Designing an antibody Fv against a prophage protein

The target is a prophage protein from Enterobacteriaceae.

Target sequence: MTLKIFLLLIVKMGGVMRDDRFNSLKQEFPGVPDDAADALSSMPELIRAAFFLLSTREYKSTGLDVLNIAADYAEYVAEARYRRKFPEDVSHA

Starting Fv, numbered sequentially along each chain: VH: EVQLVQSGAEVKKPGASVKVSCKASGYTFTSKIMHWVRQAPGQGLEWIGGILPLNNVPFYRRKFQGRVTMTADTSTSTVYMELSSLRSEDTAVYYCARFNFSGSNAFDYWGQGTLVTVSS VL: DVQVTQSPSSLSASVGDRVTITCRSSQSILSSDGNSYLSWYLHKPGKAPQLLIYEASNRASGVPDRFSGSGSGTDFTLTISSLQPEDFATYYCQQLINGEITFGQGTKVEIK

The two are predicted to dock like this:
């Protein structure tokens, strides 16, 4: 149930992002898979890696960075998926 | 199949720097932390630190903070470790190793090792 | 610093012997999820280390049945039920706790 709900939430996140935000995220993830299944399969690893880092004060800020990048990655993939499905709705050159 | 292939052996003088590469294949490179572990002659294994390739976020064991730099290149699936201000006690075999937080919670794949010799 | 100590540092054994190696952490490594993240590796000169046991007691893929791990919290054991010629190597435990990864100092298993 939680995995199915998480997949549905990723799909629902697309279609609200400005072009400049999307282009910024795209530049942050060069060579990174942008399909929802690959992104979701990466989330347990990223979350657990973040937990590892957050478990001491020394790596706390790095652990928070990993959580932020995981959120940005999910947003990126959701928007990339939306733009592939509805190319006419995207305002770009 | 997962493979980690490292660059060749290096000989350096004290005070120099060395940069070792580790090219990964057979898995999603960006989402798993790559670690570095070394073994000095006659000694055990020593963890140095790791890097998340997804956004090039490194973390270092305190002993190495200030002397080590790790970077990742997602376009070539390669991680680099640079160790500066080399001393004779930095002579060791350096391994890259993948840690699998979503599976075994262990170093499940290792590179072949890179011998770094620091001699005057 | 959380340290892990192996014993013995070395041992001599014959093929067929039961071998027991222990690893003791300076503090409990029991995680909030109930797991102890303690691994065992086999290391031969000129080769990369090889994962044997993960999460204290799980055998890695392709590892023979004669290898088993046990323990929780602070005290952990690797057992080789019947030593084979290919088992003469150095064995390391490795713990993961509080954002740190540490290896034991190693146990060298030599032929008698």
């Amino acid at each position: 149930m939680t995995l199915k709900i998480f997949l549905l939430l990723i799909v629902k996140m697309g279609g609200v992002m400005r072009d400049d935000r999307f282009n910024s995220l795209k530049q942050e993830f060069p060579g990174v898979p942008d399909d929802a299944a690959d992104a979701l399969s990466s989330m347990p690893e990223l979350i657990r890696a973040a937990f590892f880092l957050l478990s001491t004060r020394e790596y706390k800020s790095t652990g928070l960075d990993v959580l932020n990048i995981a959120a940005d990655y999910a947003e990126y993939v959701a928007e990339a998926r939306y733009r592939r499905k509805f190319p006419e709705d995207v305002s770009h050159a | 199949e997962v493979q980690l292939v490292q660059s060749g052996a290096e000989v350096k003088k004290p005070g120099a720097s060395v940069k070792v590469s580790c090219k990964a294949s057979g898995y999603t490179f960006t989402s798993k932390i790559m670690h570095w572990v070394r073994q000095a002659p006659g000694q055990g294994l020593e963890w140095i630190g790791g890097i998340l390739p997804l956004n090039n976020v490194p973390f270092y064991r305190r002993k190495f903070q200030g002397r080590v730099t790790m970077t990742a290149d997602t376009s070539t699936s390669t991680v680099y470790m640079e160790l500066s201000s080399l001393r004779s006690e930095d002579t060791a075999v350096y391994y890259c190793a993948r840690f699998n937080f979503s599976g075994s919670n262990a170093f499940d794949y290792w590179g072949q090792g890179t011998l770094v010799t620091v001699s005057s | 610093d959380v340290q892990v100590t192996q014993s013995p540092s070395s041992l001599s054994a014959s093929v067929g012997d039961r071998v027991t190696i222990t690893c003791r952490s300076s503090q409990s490594i029991l995680s909030s999820d109930g797991n102890s993240y303690l691994s065992w590796y086999l290391h031969k000169p000129g080769k990369a280390p090889q994962l044997l046991i993960y999460e204290a007691s799980n055998r890695a893929s392709g590892v023979p049945d004669r290898f088993s791990g046990s323990g929780s919290g602070t005290d952990f054991t690797l057992t080789i039920s019947s030593l084979q010629p290919e088992d003469f190597a150095t064995y390391y435990c490795q713990q993961l706790i509080n954002g740190e990864i540490t290896f034991g100092q190693g146990t060298k298993v030599e032929i008698k």

All the structures and binding effects described here come from computer prediction, and none has been measured in a laboratory.

The first mutant is H:T28I + L:N98P (H: and L: mark the binder's heavy and light chains, and target residues have no prefix). The predicted verdict is a gain. In CDR-H1, threonine only grazes S42, while the larger isoleucine rests against D38. In CDR-L3, proline settles onto S55, which asparagine hardly reaches, and the neighboring L:G99 moves its backbone hydrogen bond from S55 to F52. Closer packing in either loop could account for the gain. Both changes carry forward into the parent sequence, the best design so far, from which each new mutant is made.

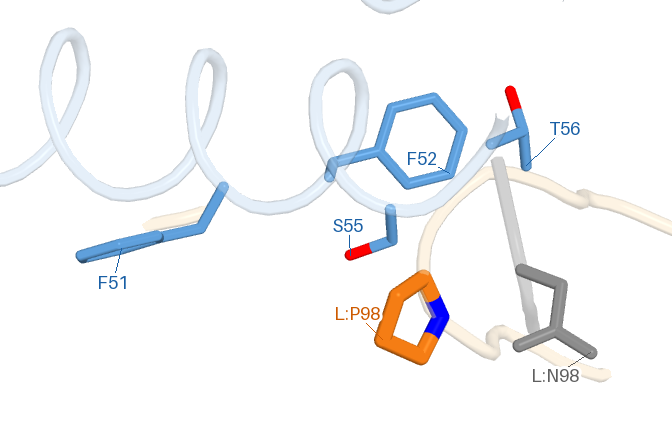
L:N98P near F51, F52, S55 and T56, with the old side chain in gray, the new one in orange and target residues in blue. Dashes in these pictures mark polar contacts in a single prediction; a bond that most other predictions lack is treated as absent in the text.

With H:K32Y + H:I33F, the binder's modelled hold on the target tightens. These positions sit side by side in CDR-H1. Tyrosine gives up lysine's salt bridge to E45 but still lies against that residue. Phenylalanine keeps isoleucine's contact with A49 and extends to L53 and V66. Covering more of this hydrophobic patch plausibly outweighs losing the salt bridge and a contact between H:W47 and Y59, though neither change is tested alone. Both join the parent sequence.

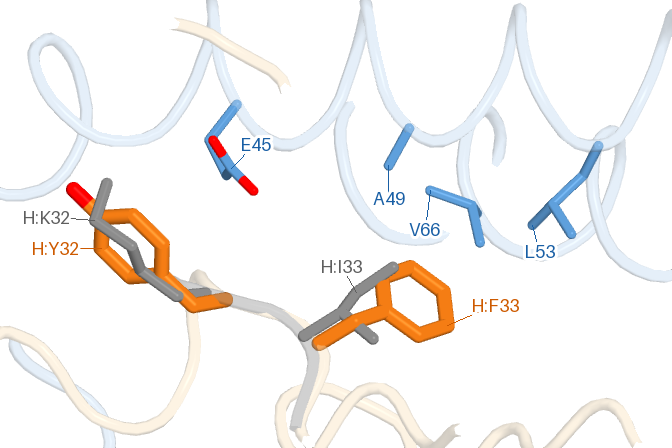
H:K32Y and H:I33F with target residues E45, A49, L53 and V66.

Between the parent sequence and H:S31R + H:S102A + L:G99N, neither is predicted to be the better binder. Arginine in CDR-H1 keeps serine's hydrogen bond to S42, adds one to the D38 backbone and reaches S41 and E45. Alanine in CDR-H3 loses the side-chain hydrogen bond to E45 but touches R48. Asparagine in CDR-L3 trades glycine's backbone bond with F52 for bonds along R57, E58 and Y59. Packing is lost elsewhere, including that of H:F59 against F52, so gains and losses may cancel. The parent sequence stays.

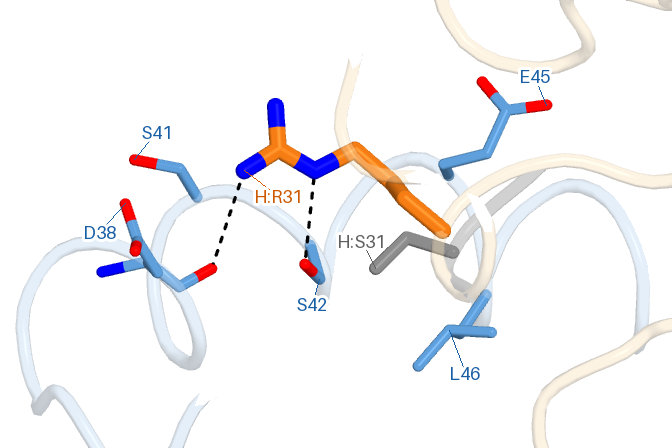
H:S31R with target residues D38, S41, S42, E45 and L46.

Given H:L54M + H:F59V + L:P98A, affinity is expected to increase. In CDR-H2, methionine occupies the same hydrophobic pocket as leucine, lined by F29, V32, L46, I69 and Y73. Valine, further along that loop, holds on to L53 and Y59 but lets go of F52. Alanine in CDR-L3 leaves S55 and only brushes T56. The contacts do not explain the gain, although flexible methionine may fit the pocket more comfortably. All three changes enter the parent sequence.

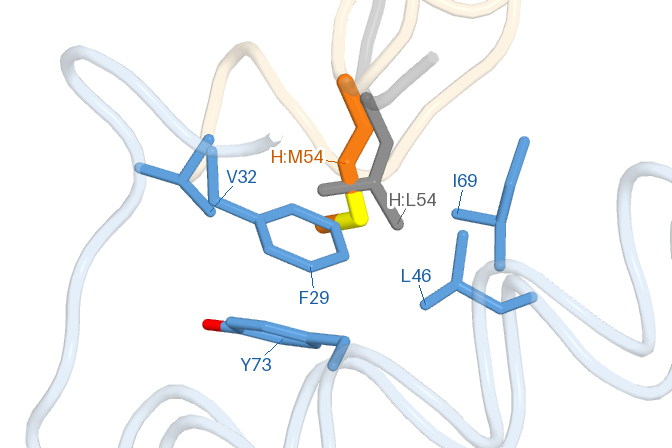
H:L54M among target residues F29, V32, L46, I69 and Y73.

With H:V57E + L:A98Y, the binder is predicted to rank alongside the parent sequence. Valine in CDR-H2 skims T62, V66 and I69. Glutamate makes firmer contact with T62 and meets D65, but that brings negative charges together, and H:M54 slips off V32. The tyrosine in CDR-L3, for all its size, hardly engages the target more than alanine does. Neither change is kept.

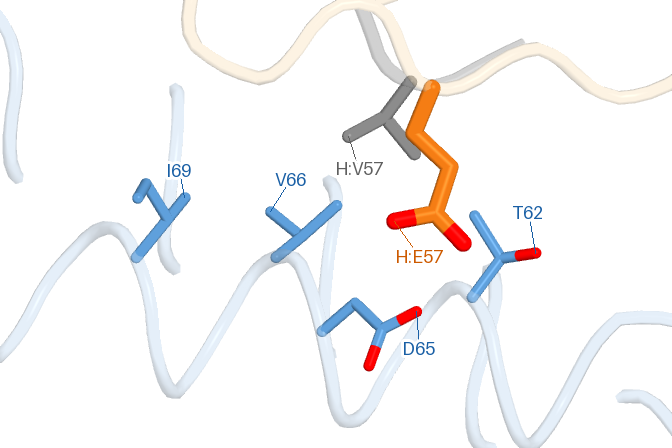
H:V57E with target residues T62, D65, V66 and I69.

Next is H:Y32A + H:L52I, and the computed verdict is a large loss. The mutant cannot be placed reliably on the target, so only the old contacts offer clues. Alanine removes the ring that lies against E45, while isoleucine moves the branch point of a CDR-H2 side chain nestled against L46 and V66. Either could spoil the fit, and the parent sequence stands.

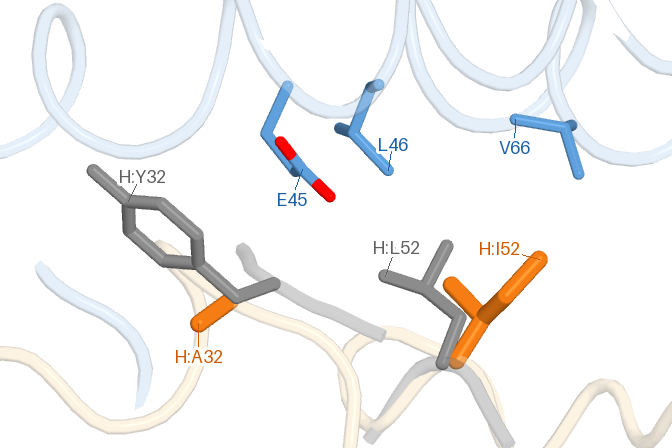
H:Y32A and H:L52I with target residues E45, L46 and V66.

With H:N55H + L:G99L, the predicted grip on the target is about unchanged. Histidine in CDR-H2 retains asparagine's contact with I69 and adds E28 and F29. Leucine in CDR-L3 leans on T56 and R57, where glycine makes only glancing contacts. The added surface is largely polar, which may be why covering it earns so little. The changes are set aside.

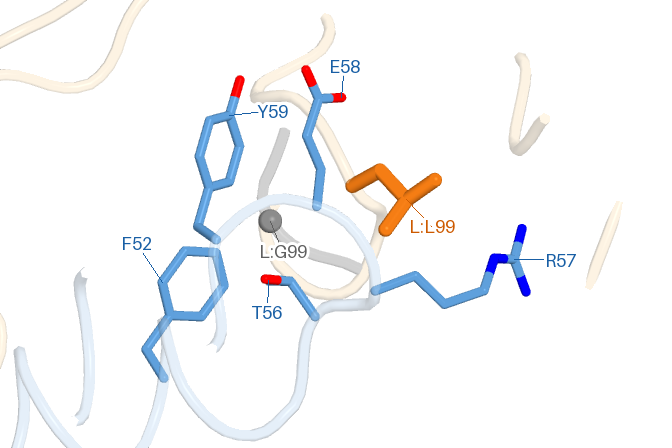
L:G99L with target residues F52, T56, R57, E58 and Y59.

Of the parent sequence and H:S31R + H:V59L, the better predicted binder is the parent sequence, which stays in place. Arginine again keeps the hydrogen bond to S42 and extends to S41 and E45. Leucine touches L53 and Y59 just as valine does, but H:F33 loses its contact with L53. Crowding around L53 is one possible cause, though the cost cannot be assigned to either change.

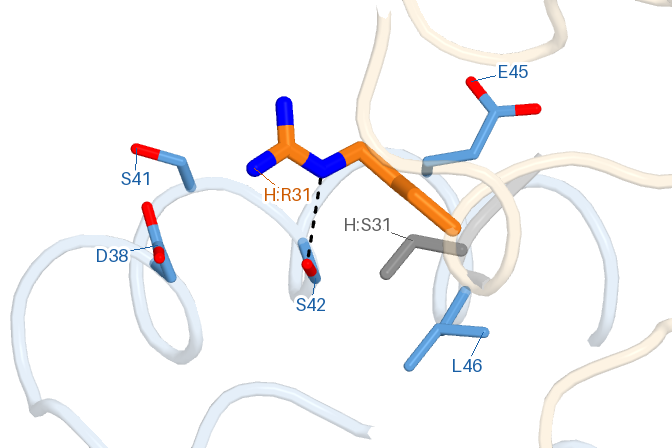
H:S31R beside D38, S41, S42, E45 and L46 of the target.

With H:N55I + H:S102P, affinity is expected to fall sharply. No trustworthy model of the complex emerges. In the parent sequence, H:N55 rests on I69, and H:S102 sits against P44 and hydrogen bonds to E45 through both backbone and side chain. Proline has neither a backbone NH nor a hydroxyl, and it restricts the loop's shape, so it could disrupt this arrangement. The branched isoleucine may also disturb CDR-H2. Both changes are dropped.

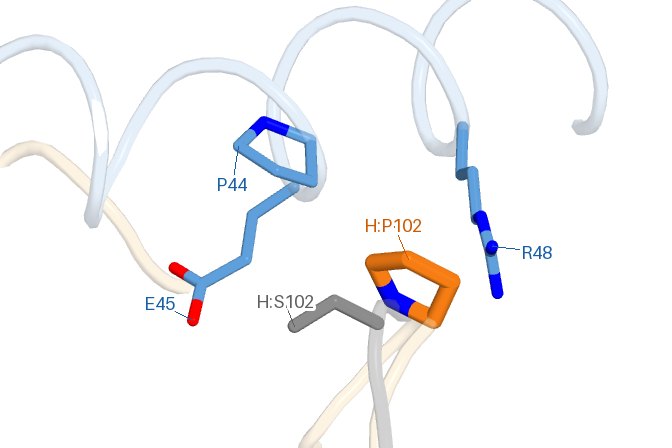
H:S102P with target residues P44, E45 and R48.

The H:I28T + L:I97Y mutant ranks below the parent sequence in predicted binding. Restoring threonine gives up the packing against D38 for faint contacts with P33 and S42, and the framework residue H:T74 comes away from G31. The CDR-L3 position makes no lasting target contact as either isoleucine or tyrosine. Together with the first mutant, this suggests that H:I28 is useful, although an indirect effect of the tyrosine is possible. Neither change is carried forward.

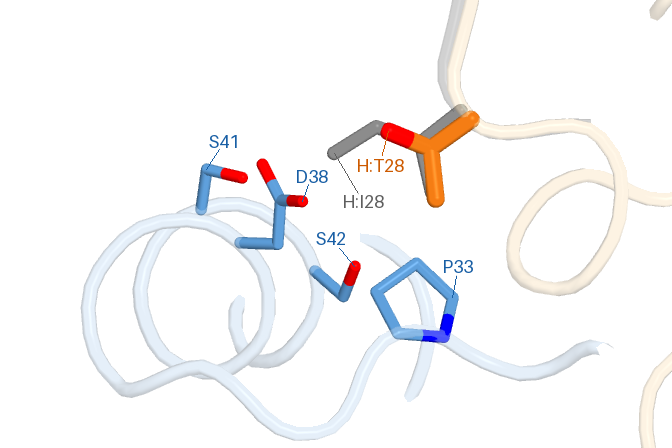
H:I28T with target residues P33, D38, S41 and S42.

For H:Y32E + H:P58Y, the predicted verdict is a large loss. Glutamate still lies against E45, but it puts a negative charge beside another where tyrosine offers a neutral ring. In CDR-H2, proline and tyrosine alike only graze T62. Repulsion is the most visible explanation, and it fits the tolerance for lysine at H:32, though removing proline could also reshape CDR-H2. The parent sequence is retained.

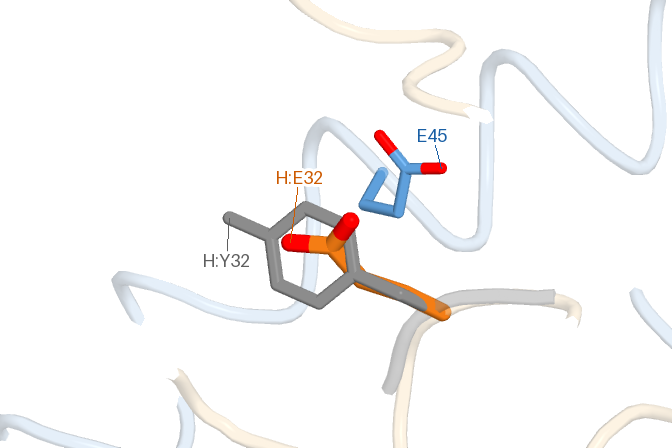
H:Y32E beside target residue E45.

With H:M54L + H:N55V + H:F99W, the modelled hold loosens greatly. Leucine stays in the hydrophobic pocket but this time misses Y73. Valine adds V66 to asparagine's contact with I69, and tryptophan in CDR-H3 scarcely meets E45, like the phenylalanine it replaces. Contacts also shift elsewhere: H:F33 trades V66 for F52, and H:S102 no longer packs against E45. The changes may together nudge the heavy-chain loops out of position, and none is kept.

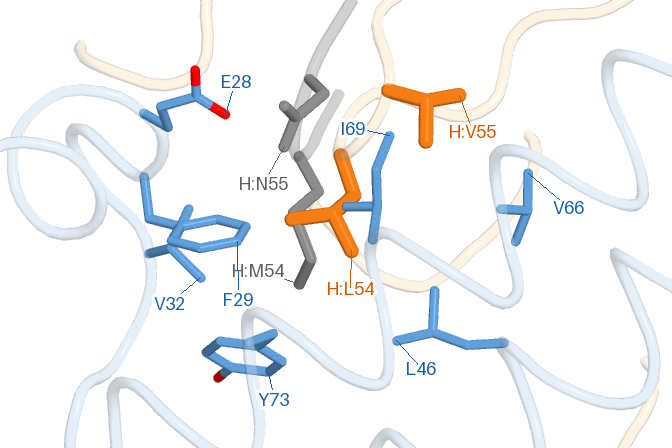
H:M54L and H:N55V with target residues including F29, V32, L46, V66, I69 and Y73.

Between the parent sequence and H:V59F + L:L96F, the prediction favors neither as a binder. Phenylalanine at H:59 regains F52 while keeping L53 and Y59, and the new ring in CDR-L3 touches F52 as leucine does. H:F33 again loses L53, so that loss does not always bring a worse result. It may be offset here by the contact with F52, or by L:E100 no longer lying near the like-charged E58. The parent sequence remains.

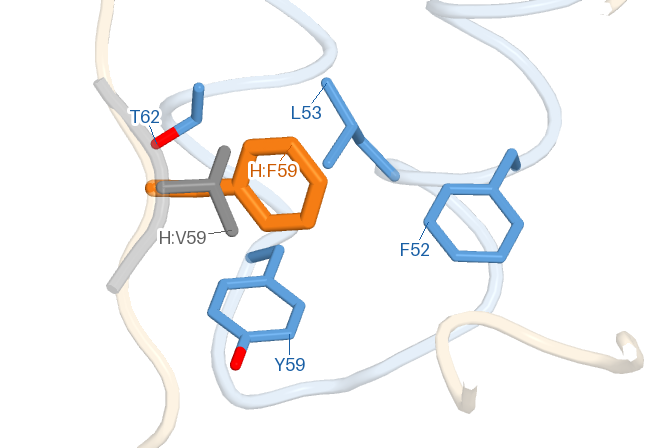
H:V59F with target residues F52, L53, Y59 and T62.

Given H:M54W + H:N100H + L:I97M, affinity is expected to drop steeply. Tryptophan touches the same pocket residues as methionine, but H:T74 loses both its hydrogen bond to the P30 backbone and its contact with G31. Before and after, the CDR-H3 position only brushes E45 and the CDR-L3 position has no stable target contact. The bulky ring may wedge this edge of the interface apart, though the other changes could act through loop shape. All three are discarded.

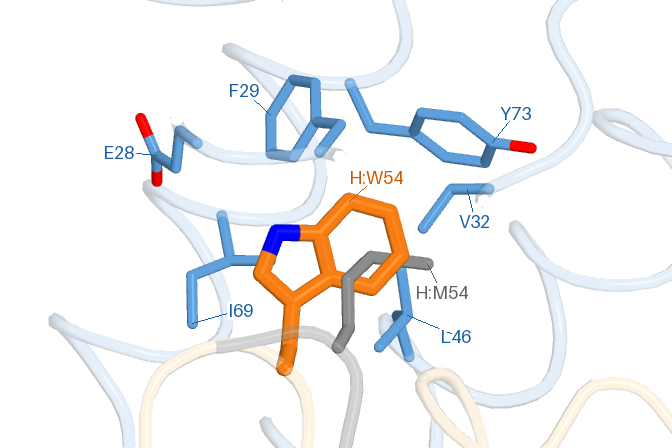
H:M54W among target residues E28, F29, V32, L46, I69 and Y73.

With H:F33L + L:G99Q, the binder is predicted to rank far below the parent sequence. Where phenylalanine spans A49, L53 and V66, leucine only just reaches A49. Glutamine, like glycine, makes only light contact around T56 and Y59. Other mutants that replace L:G99 come out about even, so uncovering the hydrophobic patch is the likelier cause. The changes are not adopted.

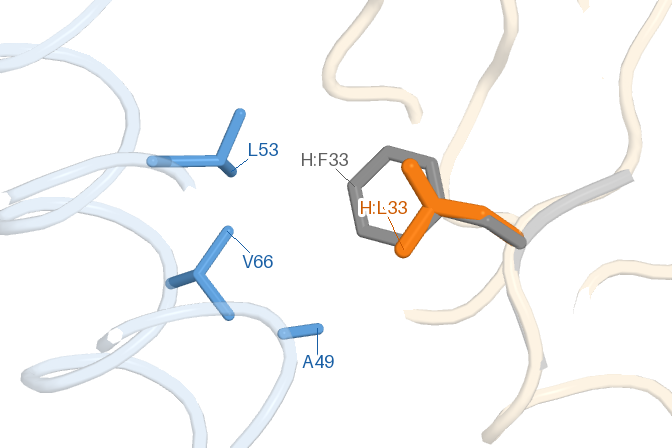
H:F33L with target residues A49, L53 and V66.

For H:N100K + H:F101L, the computed verdict is a loss. Both changes lie in CDR-H3, where lysine, like asparagine, hardly reaches E45 and forms no salt bridge. Leucine preserves the backbone hydrogen bond to E45 and the packing against R48 and A49, but falls short of F52. The missing contact between aromatic rings is a plausible cost, and the parent sequence stays.

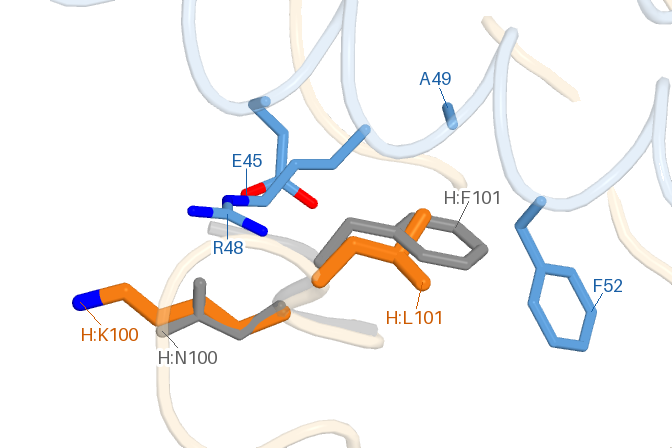
H:N100K and H:F101L with target residues E45, R48, A49 and F52.

The best design overall is the fourth mutant, which differs from the start by H:T28I + H:K32Y + H:I33F + H:L54M + H:F59V + L:N98A. It is predicted to bind far better than the starting Fv, and its interface is modelled with confidence.

Final sequence: VH: EVQLVQSGAEVKKPGASVKVSCKASGYIFTSYFMHWVRQAPGQGLEWIGGILPMNNVPVYRRKFQGRVTMTADTSTSTVYMELSSLRSEDTAVYYCARFNFSGSNAFDYWGQGTLVTVSS VL: DVQVTQSPSSLSASVGDRVTITCRSSQSILSSDGNSYLSWYLHKPGKAPQLLIYEASNRASGVPDRFSGSGSGTDFTLTISSLQPEDFATYYCQQLIAGEITFGQGTKVEIK

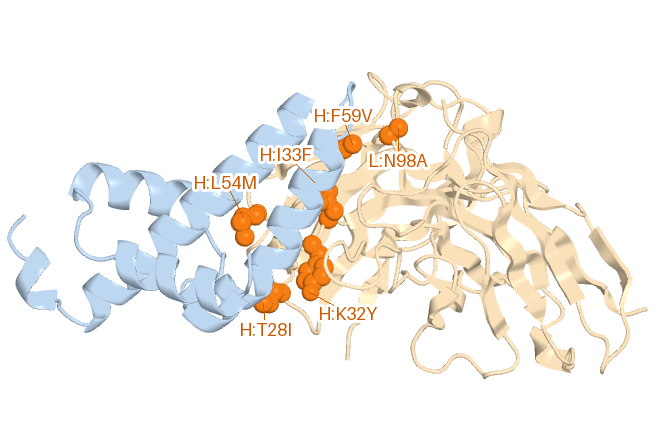
The final complex, with the target in pale blue, the binder in pale orange and the side chains that differ from the start as orange spheres.

The predictions favor a binder whose heavy chain covers the target's hydrophobic surface with well-sized side chains, although every preference is inferred from changes made in groups. That means an aromatic ring at H:33 across A49, L53 and V66, another at H:101 reaching F52, leucine at H:52 against L46 and V66, and a flexible methionine at H:54 in the pocket by F29 and Y73. Isoleucine at H:28, valine or phenylalanine at H:59 and a hydrophobic residue at L:96 fill out the interface. Around E45, the favored arrangement is tyrosine at H:32 and a small residue at H:102 that preserves the backbone hydrogen bond.

The same predictions argue against an acidic or very small residue at H:32, leucine in place of the ring at H:33 or H:101, tryptophan at H:54 and proline at H:102. Mutants with valine or isoleucine at H:55 also fare badly. Larger side chains at H:31, H:57 and L:99 can touch more of the target, but the mutants carrying them show no predicted gain in binding.